A minibinder against the glycine cleavage system H protein

Target, the H protein from Pseudomonadota: MSEIPSELRYSESHEWISQEDEGVVRVGITDHAQAQLGDLVFVELPEPGTTFAQGDACAVVESVKAASDIYCPVSGEIVEVNESLIDSPETVNNDPYSDGWLFSVKLEDADELEGLMDHEAYQEHIDE

Starting binder, 90 residues: SKEKFYKAGELSLKLTLNRAKKQGVNLSEKEKKRVKRRLSAFFDFLAKNPGKFSKEEILQFIRNFIELIYEELGIEDFEKDFQEVKKIFQ

Co-folded model of the target and the binder:
Amino acid sequence: MSEIPSELRYSESHEWISQEDEGVVRVGITDHAQAQLGDLVFVELPEPGTTFAQGDACAVVESVKAASDIYCPVSGEIVEVNESLIDSPETVNNDPYSDGWLFSVKLEDADELEGLMDHEAYQEHIDE
Amino acid sequence: SKEKFYKAGELSLKLTLNRAKKQGVNLSEKEKKRVKRRLSAFFDFLAKNPGKFSKEEILQFIRNFIELIYEELGIEDFEKDFQEVKKIFQ
């Protein structure tokens, strides 16, 4: 049974969103997603200053089993990336909702958060 | 041993670049560096985790990884090149 924090928002492609500061969110992949991928060996993070539209592919995670695109769950500008994942991609497996964060985004449109799933909707999404 | 995995990574890179050239796929220097980084990370993980996987699982992961890279680059004959890499573990 995957852990799904109640305070986060979730995308259909298994990204989680945490509100950090005014207009800035952190993004990572869910416990469900990291379990499906297996042991991560490689992470490719976006460059700070790059802008993405909601749903754009912006990062890559790669395990011994598979590679997966990460889609930006909101429109905005990349502010910071978790550079520790370059040398320690396993942190995503071990701590997906905290130290395993991928990047942060300065929101272009905060209303986009309302279209994301809460924990109950996401639980139903992965139970299907 | 660890050395077999690093040798396998080096061979995989050489085979991939040679196959791309032979099949007329022109890889940029950025693309070549990315392939090198991915192969290095993959085989380094296997080298640093001895005993975590069976030999059969390791060979399956290597085969699948080579296939993935070839599909992304649009090159063919990944099975031929996997068989060369597999010989390192025999």

The site lay along the target's strands, where Val41, Phe42 and neighboring loop residue Val64 offered a hydrophobic surface bordered by Asp39, Glu44 and Glu62. The binder met it mainly with its second and third helices. All structures and binding outcomes described here were computed, and none was measured.

The first step was L68F, in the binder's third helix, where the leucine only grazed target Glu62 and Ala67. The variant was predicted to bind worse than the start and was dropped. The ring rested more fully on both residues, so the contacts offered no clear explanation.

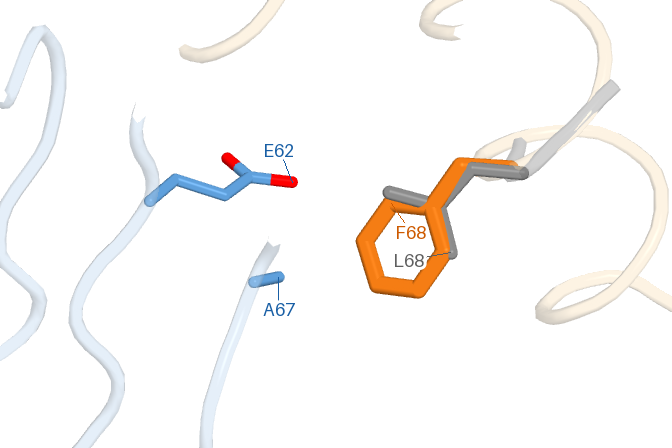
L68F beside target Glu62 and Ala67, with the old side chain gray, the new one orange and target residues blue. Each close-up shows one of several predicted models, with close polar atoms joined by dashes; the text follows the consensus of the predictions, so the two can differ.

Next came R38H, in the second helix. The arginine lay against target Phe42 and formed a salt bridge with Glu62. Predicted binding was far worse, and the variant could not be placed reliably on the target. Histidine is shorter and mostly neutral, and probably could not supply the same reach or charge.

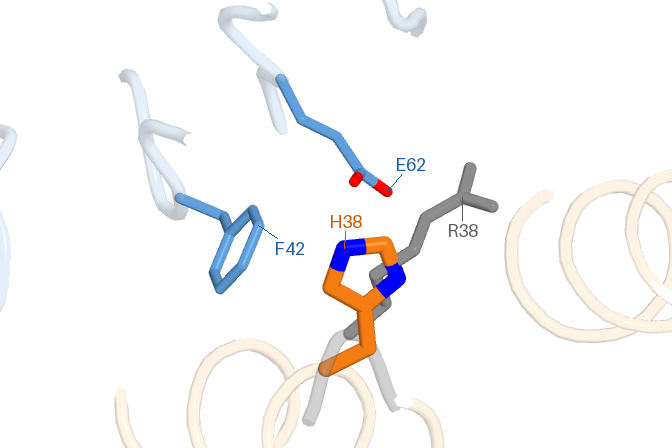
R38H with target Phe42 and Glu62.

A41Y/F65R changed a second-helix alanine that touched target Phe42 and a third-helix phenylalanine that leaned on Glu62. The pair was predicted to bind worse. Tyr41 hydrogen-bonded to target Asp87 and the Ile86 backbone, while Arg65 added a salt bridge with Glu62 and a hydrogen bond to the Ser63 backbone. These bonds may not have repaid the cost of accommodating a bulky ring or burying polar groups, but neither substitution could be blamed alone.

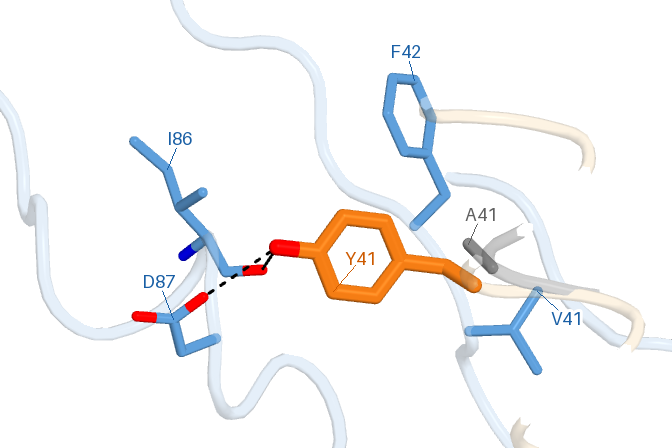
A41Y with target Val41, Phe42, Ile86 and Asp87.

R34E/F65I reversed the charge of a second-helix arginine paired with target Glu44 and again replaced the ring beside Glu62. Predicted binding was about the same, so the starting design stayed. Both new side chains made only faint contact, and binder Ala41 left target Phe42. However, binder Lys30 paired with target Glu47, and Arg37 hydrogen-bonded to the target's Val43 backbone, perhaps making up the loss.

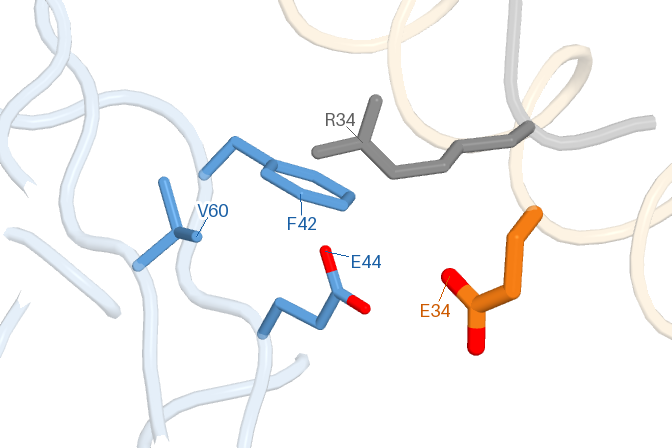
R34E with target Phe42, Glu44 and Val60.

A41G/G51S replaced the alanine against target Phe42 and a loop glycine with no lasting target contact. This variant was predicted to bind better and became the best design so far. Gly41 only brushed target Val41 and Ser51 made no steady contact, but binder Arg37 gained the hydrogen bond to the Val43 backbone. Removing the methyl may have let the helix settle closer, although a contribution from the serine could not be excluded.

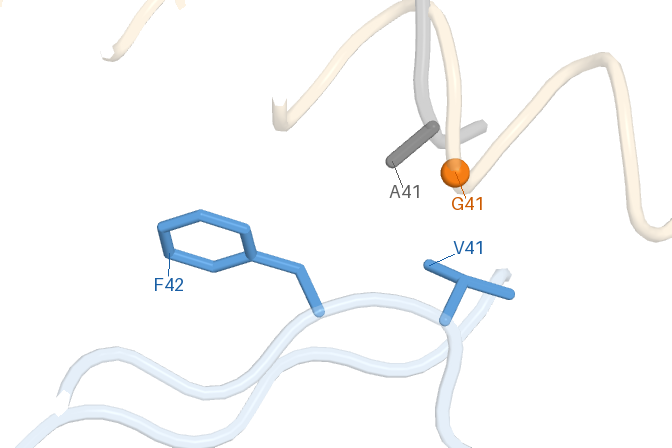
A41G with target Val41 and Phe42.

On that background, F61Y added a hydroxyl to a third-helix ring lying against target Val64 and Lys65. Predicted binding hardly moved, and the substitution was not kept. Tyrosine made the same contacts, suggesting that the hydroxyl had little to add there.

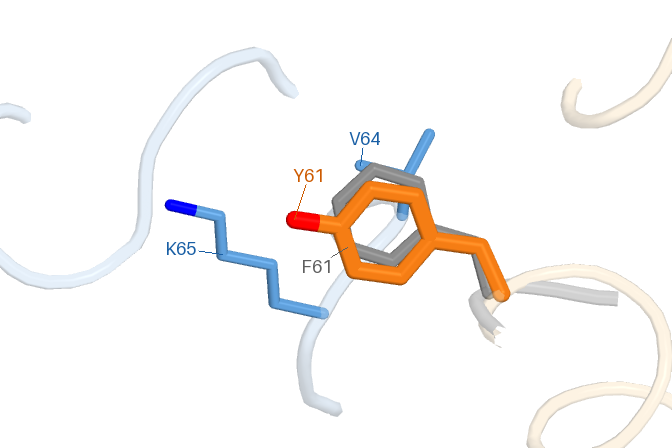
F61Y with target Val64 and Lys65.

F45P replaced the second-helix ring that covered target Asp39, Val41 and Val64. The variant was predicted to bind far worse, and no dependable arrangement of the complex emerged. Proline removes the aromatic surface and lacks the amide hydrogen a helix needs, so it probably damaged both the contact and its support.

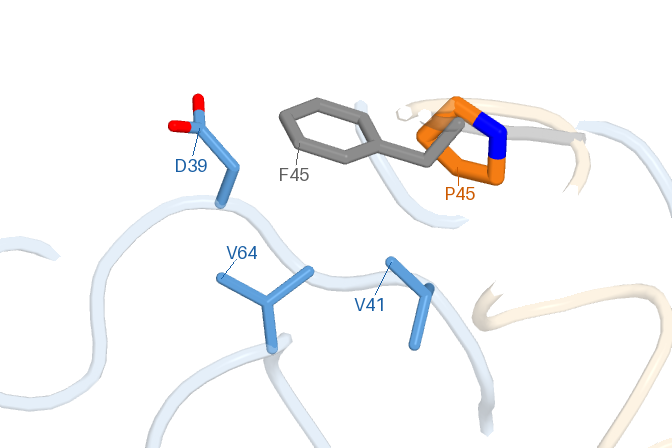
F45P laid onto the earlier design's pose, with target Asp39, Val41 and Val64.

F45Y changed the same ring over Asp39, Val41 and Val64. It was predicted to bind better and joined A41G/G51S in the best design so far, the basis for the following steps. Tyrosine kept all three contacts and hydrogen-bonded to target Asp39, plausibly because it suits a spot where hydrophobic surface meets an acid. Binder Leu46 and Phe53 also closed onto Val64, although binder Phe65 eased away from target Glu62 and binder Glu72 came near that like charge.

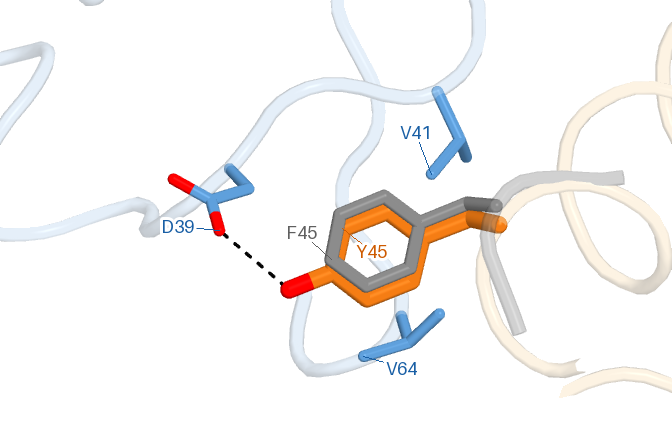
F45Y with target Asp39, Val41 and Val64.

K22S/F61I altered a first-helix lysine with no steady target contact and the ring against target Val64 and Lys65. The prediction was for worse binding. Ser22 remained clear of the target, Ile61 scarcely reached Val64, and binder Leu46 and Phe53 lost their hold on it. Binder Phe65 returned to Glu62, but the thinner cover over Val64 likely mattered more.

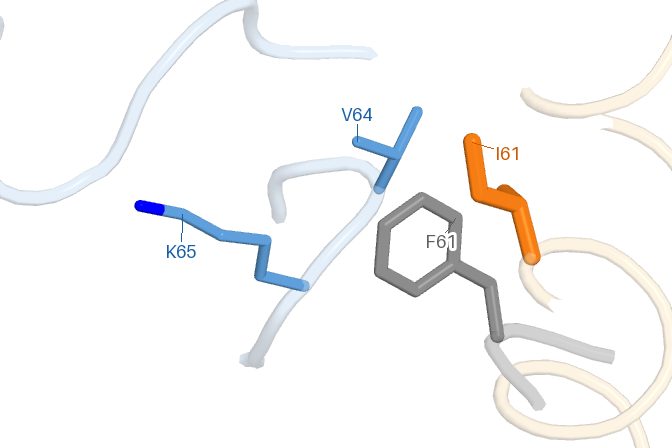
F61I with target Val64 and Lys65.

K80E reversed a charge in the binder's fourth helix, away from the interface. The variant was predicted to bind about as well and was set aside. The glutamate found no partner either, and was presumably too distant to matter.

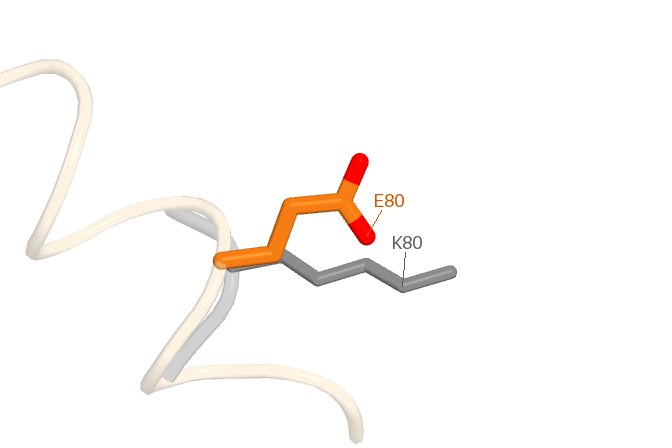
K80E, with no target residue close enough to be drawn.

R34I/R37K replaced two binder arginines, the first paired with target Glu44 and the second lying on Phe42 and bonded to the Val43 backbone. Together they were predicted to bind worse. Ile34 only skimmed target Phe42, while Lys37 touched Phe42 and Ile86 and formed a salt bridge with Asp87. That new pairing apparently did not make up for losing both original polar links.

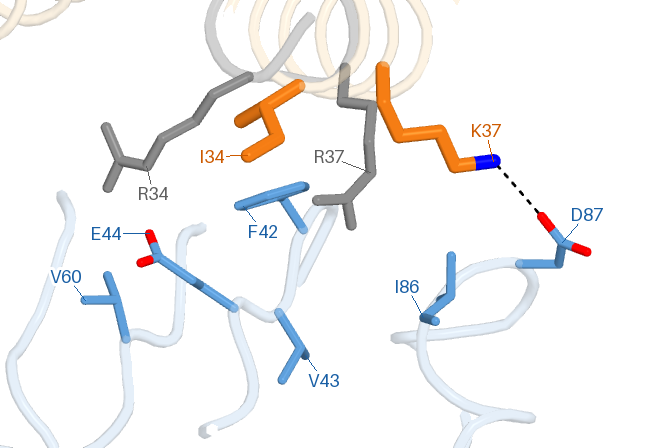
R34I/R37K with target Phe42, Val43, Glu44, Val60, Ile86 and Asp87.

F53W enlarged a binder loop residue resting on target Val64 and Lys65. There was no real change in predicted binding, and phenylalanine stayed. Tryptophan made only slight contact with Val64, suggesting some latitude at this loop position.

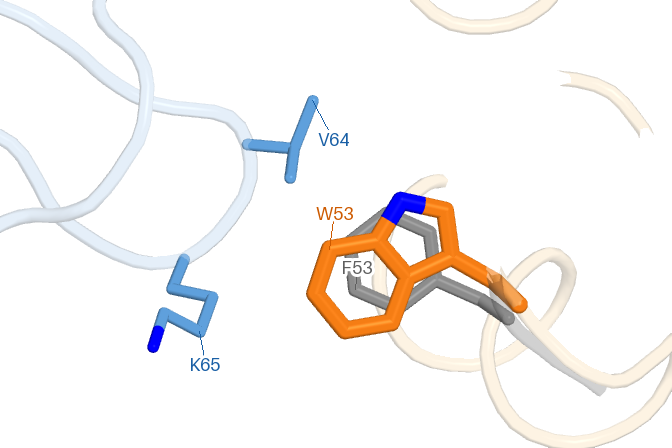
F53W with target Val64 and Lys65.

F65Y modified the binder ring that now only grazed target Glu62. Predicted binding was essentially unchanged. Tyrosine lay against Glu62 and hydrogen-bonded to it, but the bond may merely have replaced one with water, and the substitution was not retained.

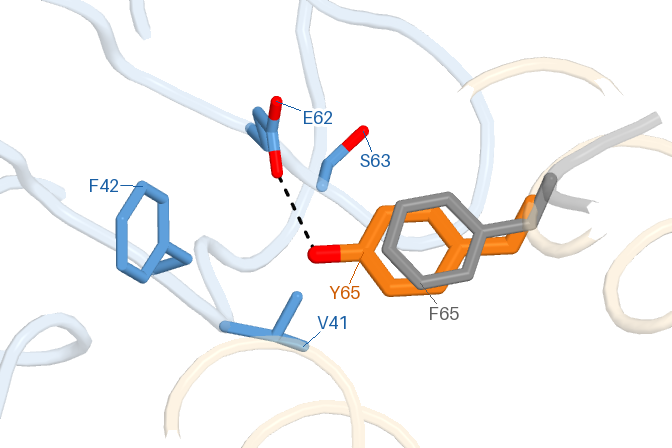
F65Y with target Val41, Phe42, Glu62 and Ser63.

F42L/K52R changed the binder's own Phe42, which sat on target Val64, and a loop lysine paired with target Asp39. The variant was predicted to bind much as before and was not adopted. Arg52 preserved the salt bridge, while Leu42 touched Val41 and Val64 only lightly. Binder Leu46 and Phe53 left Val64 and Phe61 left Lys65, but binder Phe65 settled on Val41 and Glu62, possibly compensating.

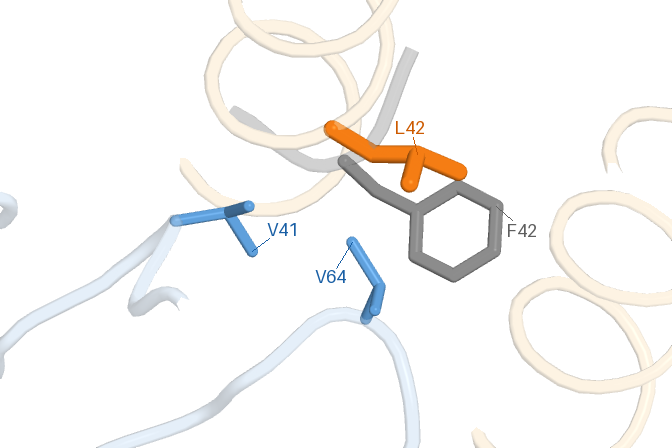
F42L with target Val41 and Val64.

F42L/F61I replaced two binder rings on target Val64, the second of which also touched Lys65. Predicted binding stayed roughly level, and the pair was not kept. Both smaller side chains made only light contact, and Leu46 and Phe53 came off Val64. Binder Phe65 again reached target Val41 and Glu62, so the leucine may have opened room for an alternative packing.

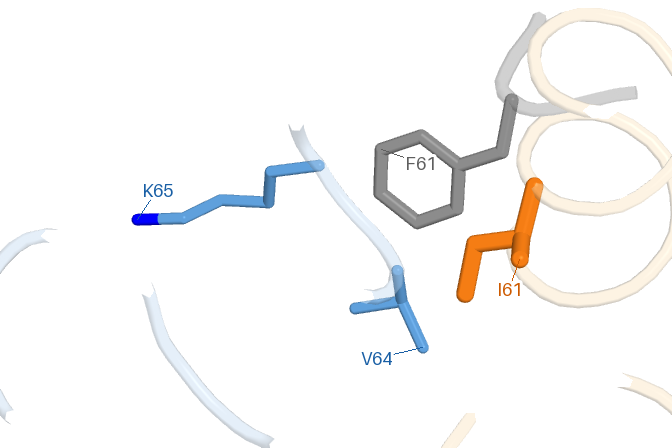
F61I with target Val64 and Lys65.

R37Y/Y45H replaced the arginine on target Phe42 and the Val43 backbone, along with the tyrosine bonded to Asp39. Far worse binding was predicted. Tyr37 still touched target Phe42, and His45 still covered Asp39, Val41 and Val64, but both hydrogen bonds vanished, as did the contact of binder Leu46 with Val64. Those losses probably added up, though their shares could not be separated.

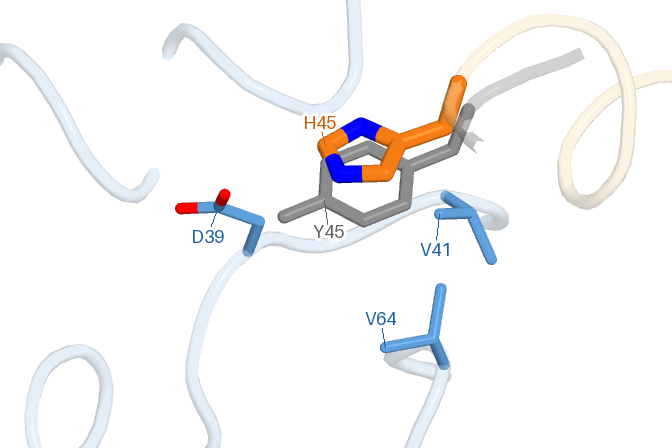
Y45H with target Asp39, Val41 and Val64.

R34Q/L46I changed the arginine paired with target Glu44 and the second-helix leucine on Val64. This variant was predicted to bind far worse. Gln34 touched target Phe42 and hydrogen-bonded to Glu44, and binder Lys30 paired with Glu47, but Ile46 hardly reached Val64 and Arg37 lost its backbone bond. Since glutamate at position 34 had been tolerated in another background, the lost charge alone seemed an incomplete explanation, and the branched isoleucine may have disturbed the helix's seating.

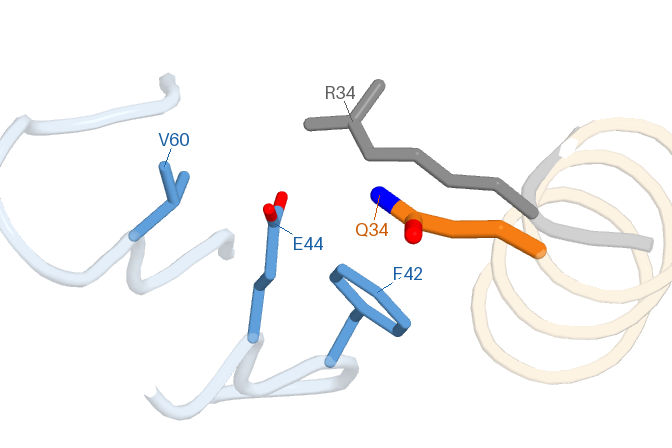
R34Q with target Phe42, Glu44 and Val60.

N18S shortened a first-helix residue that had no lasting contact with the target. The variant was predicted to bind about equally and was not kept. Serine also stayed out of the interface, which likely explained the indifference.

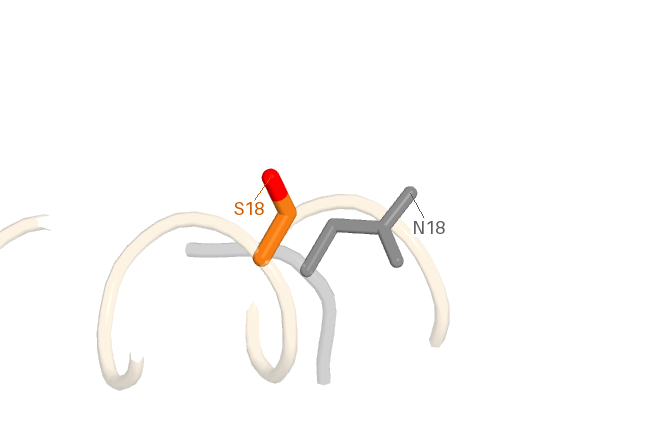
N18S, with no target residue near enough to be drawn.

F61I was then made alone, replacing the ring on target Val64 and Lys65. It was predicted to bind worse. Isoleucine only brushed Val64, and binder Leu46 and Phe53 withdrew from it, while Phe65 regained target Glu62. This substitution was thus enough to account for the setback with K22S, and F42L appeared to have offset it when the two were combined.

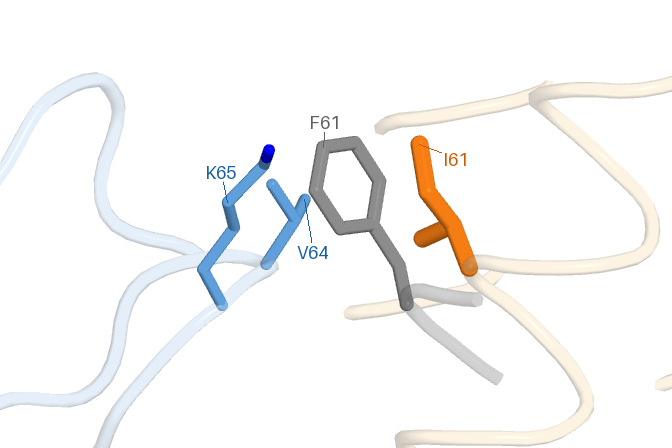
F61I with target Val64 and Lys65.

The best design overall carried A41G/F45Y/G51S. It was predicted to bind far better than the start, with a confidently modelled interface.

Final binder: SKEKFYKAGELSLKLTLNRAKKQGVNLSEKEKKRVKRRLSGFFDYLAKNPSKFSKEEILQFIRNFIELIYEELGIEDFEKDFQEVKKIFQ

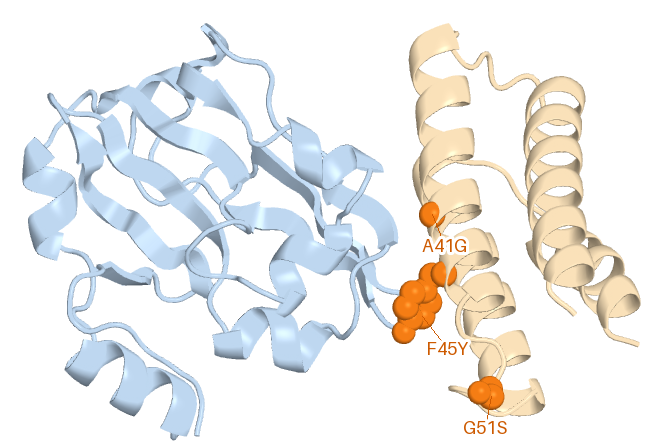
The final complex, with the target pale blue, the binder pale orange and side chains that differ from the start as orange spheres.

The predictions favored a binder that surrounds target Val64 with hydrophobic side chains, here Phe42, Tyr45, Leu46, Phe53 and Phe61. Tyrosine suited position 45 best, covering both target valines while bonding to Asp39. Position 61 preferred phenylalanine or tyrosine unless position 42 also changed. Around this patch, the favored arrangement set binder Arg38 against target Phe42 and Glu62, Arg37 against the Val43 backbone, and lysine or arginine at 52 against Asp39. Arg34 paired with Glu44 but was not always indispensable. Glycine at 41, tested only together with Ser51, was also favored.

The predictions argued against proline at 45, histidine at 38 and phenylalanine at 68, and, less directly, against bulk at 41 or giving up the hydrogen bonds at 37 and 45. Extra polar contacts from position 65 and changes in the outlying helices brought no predicted gain.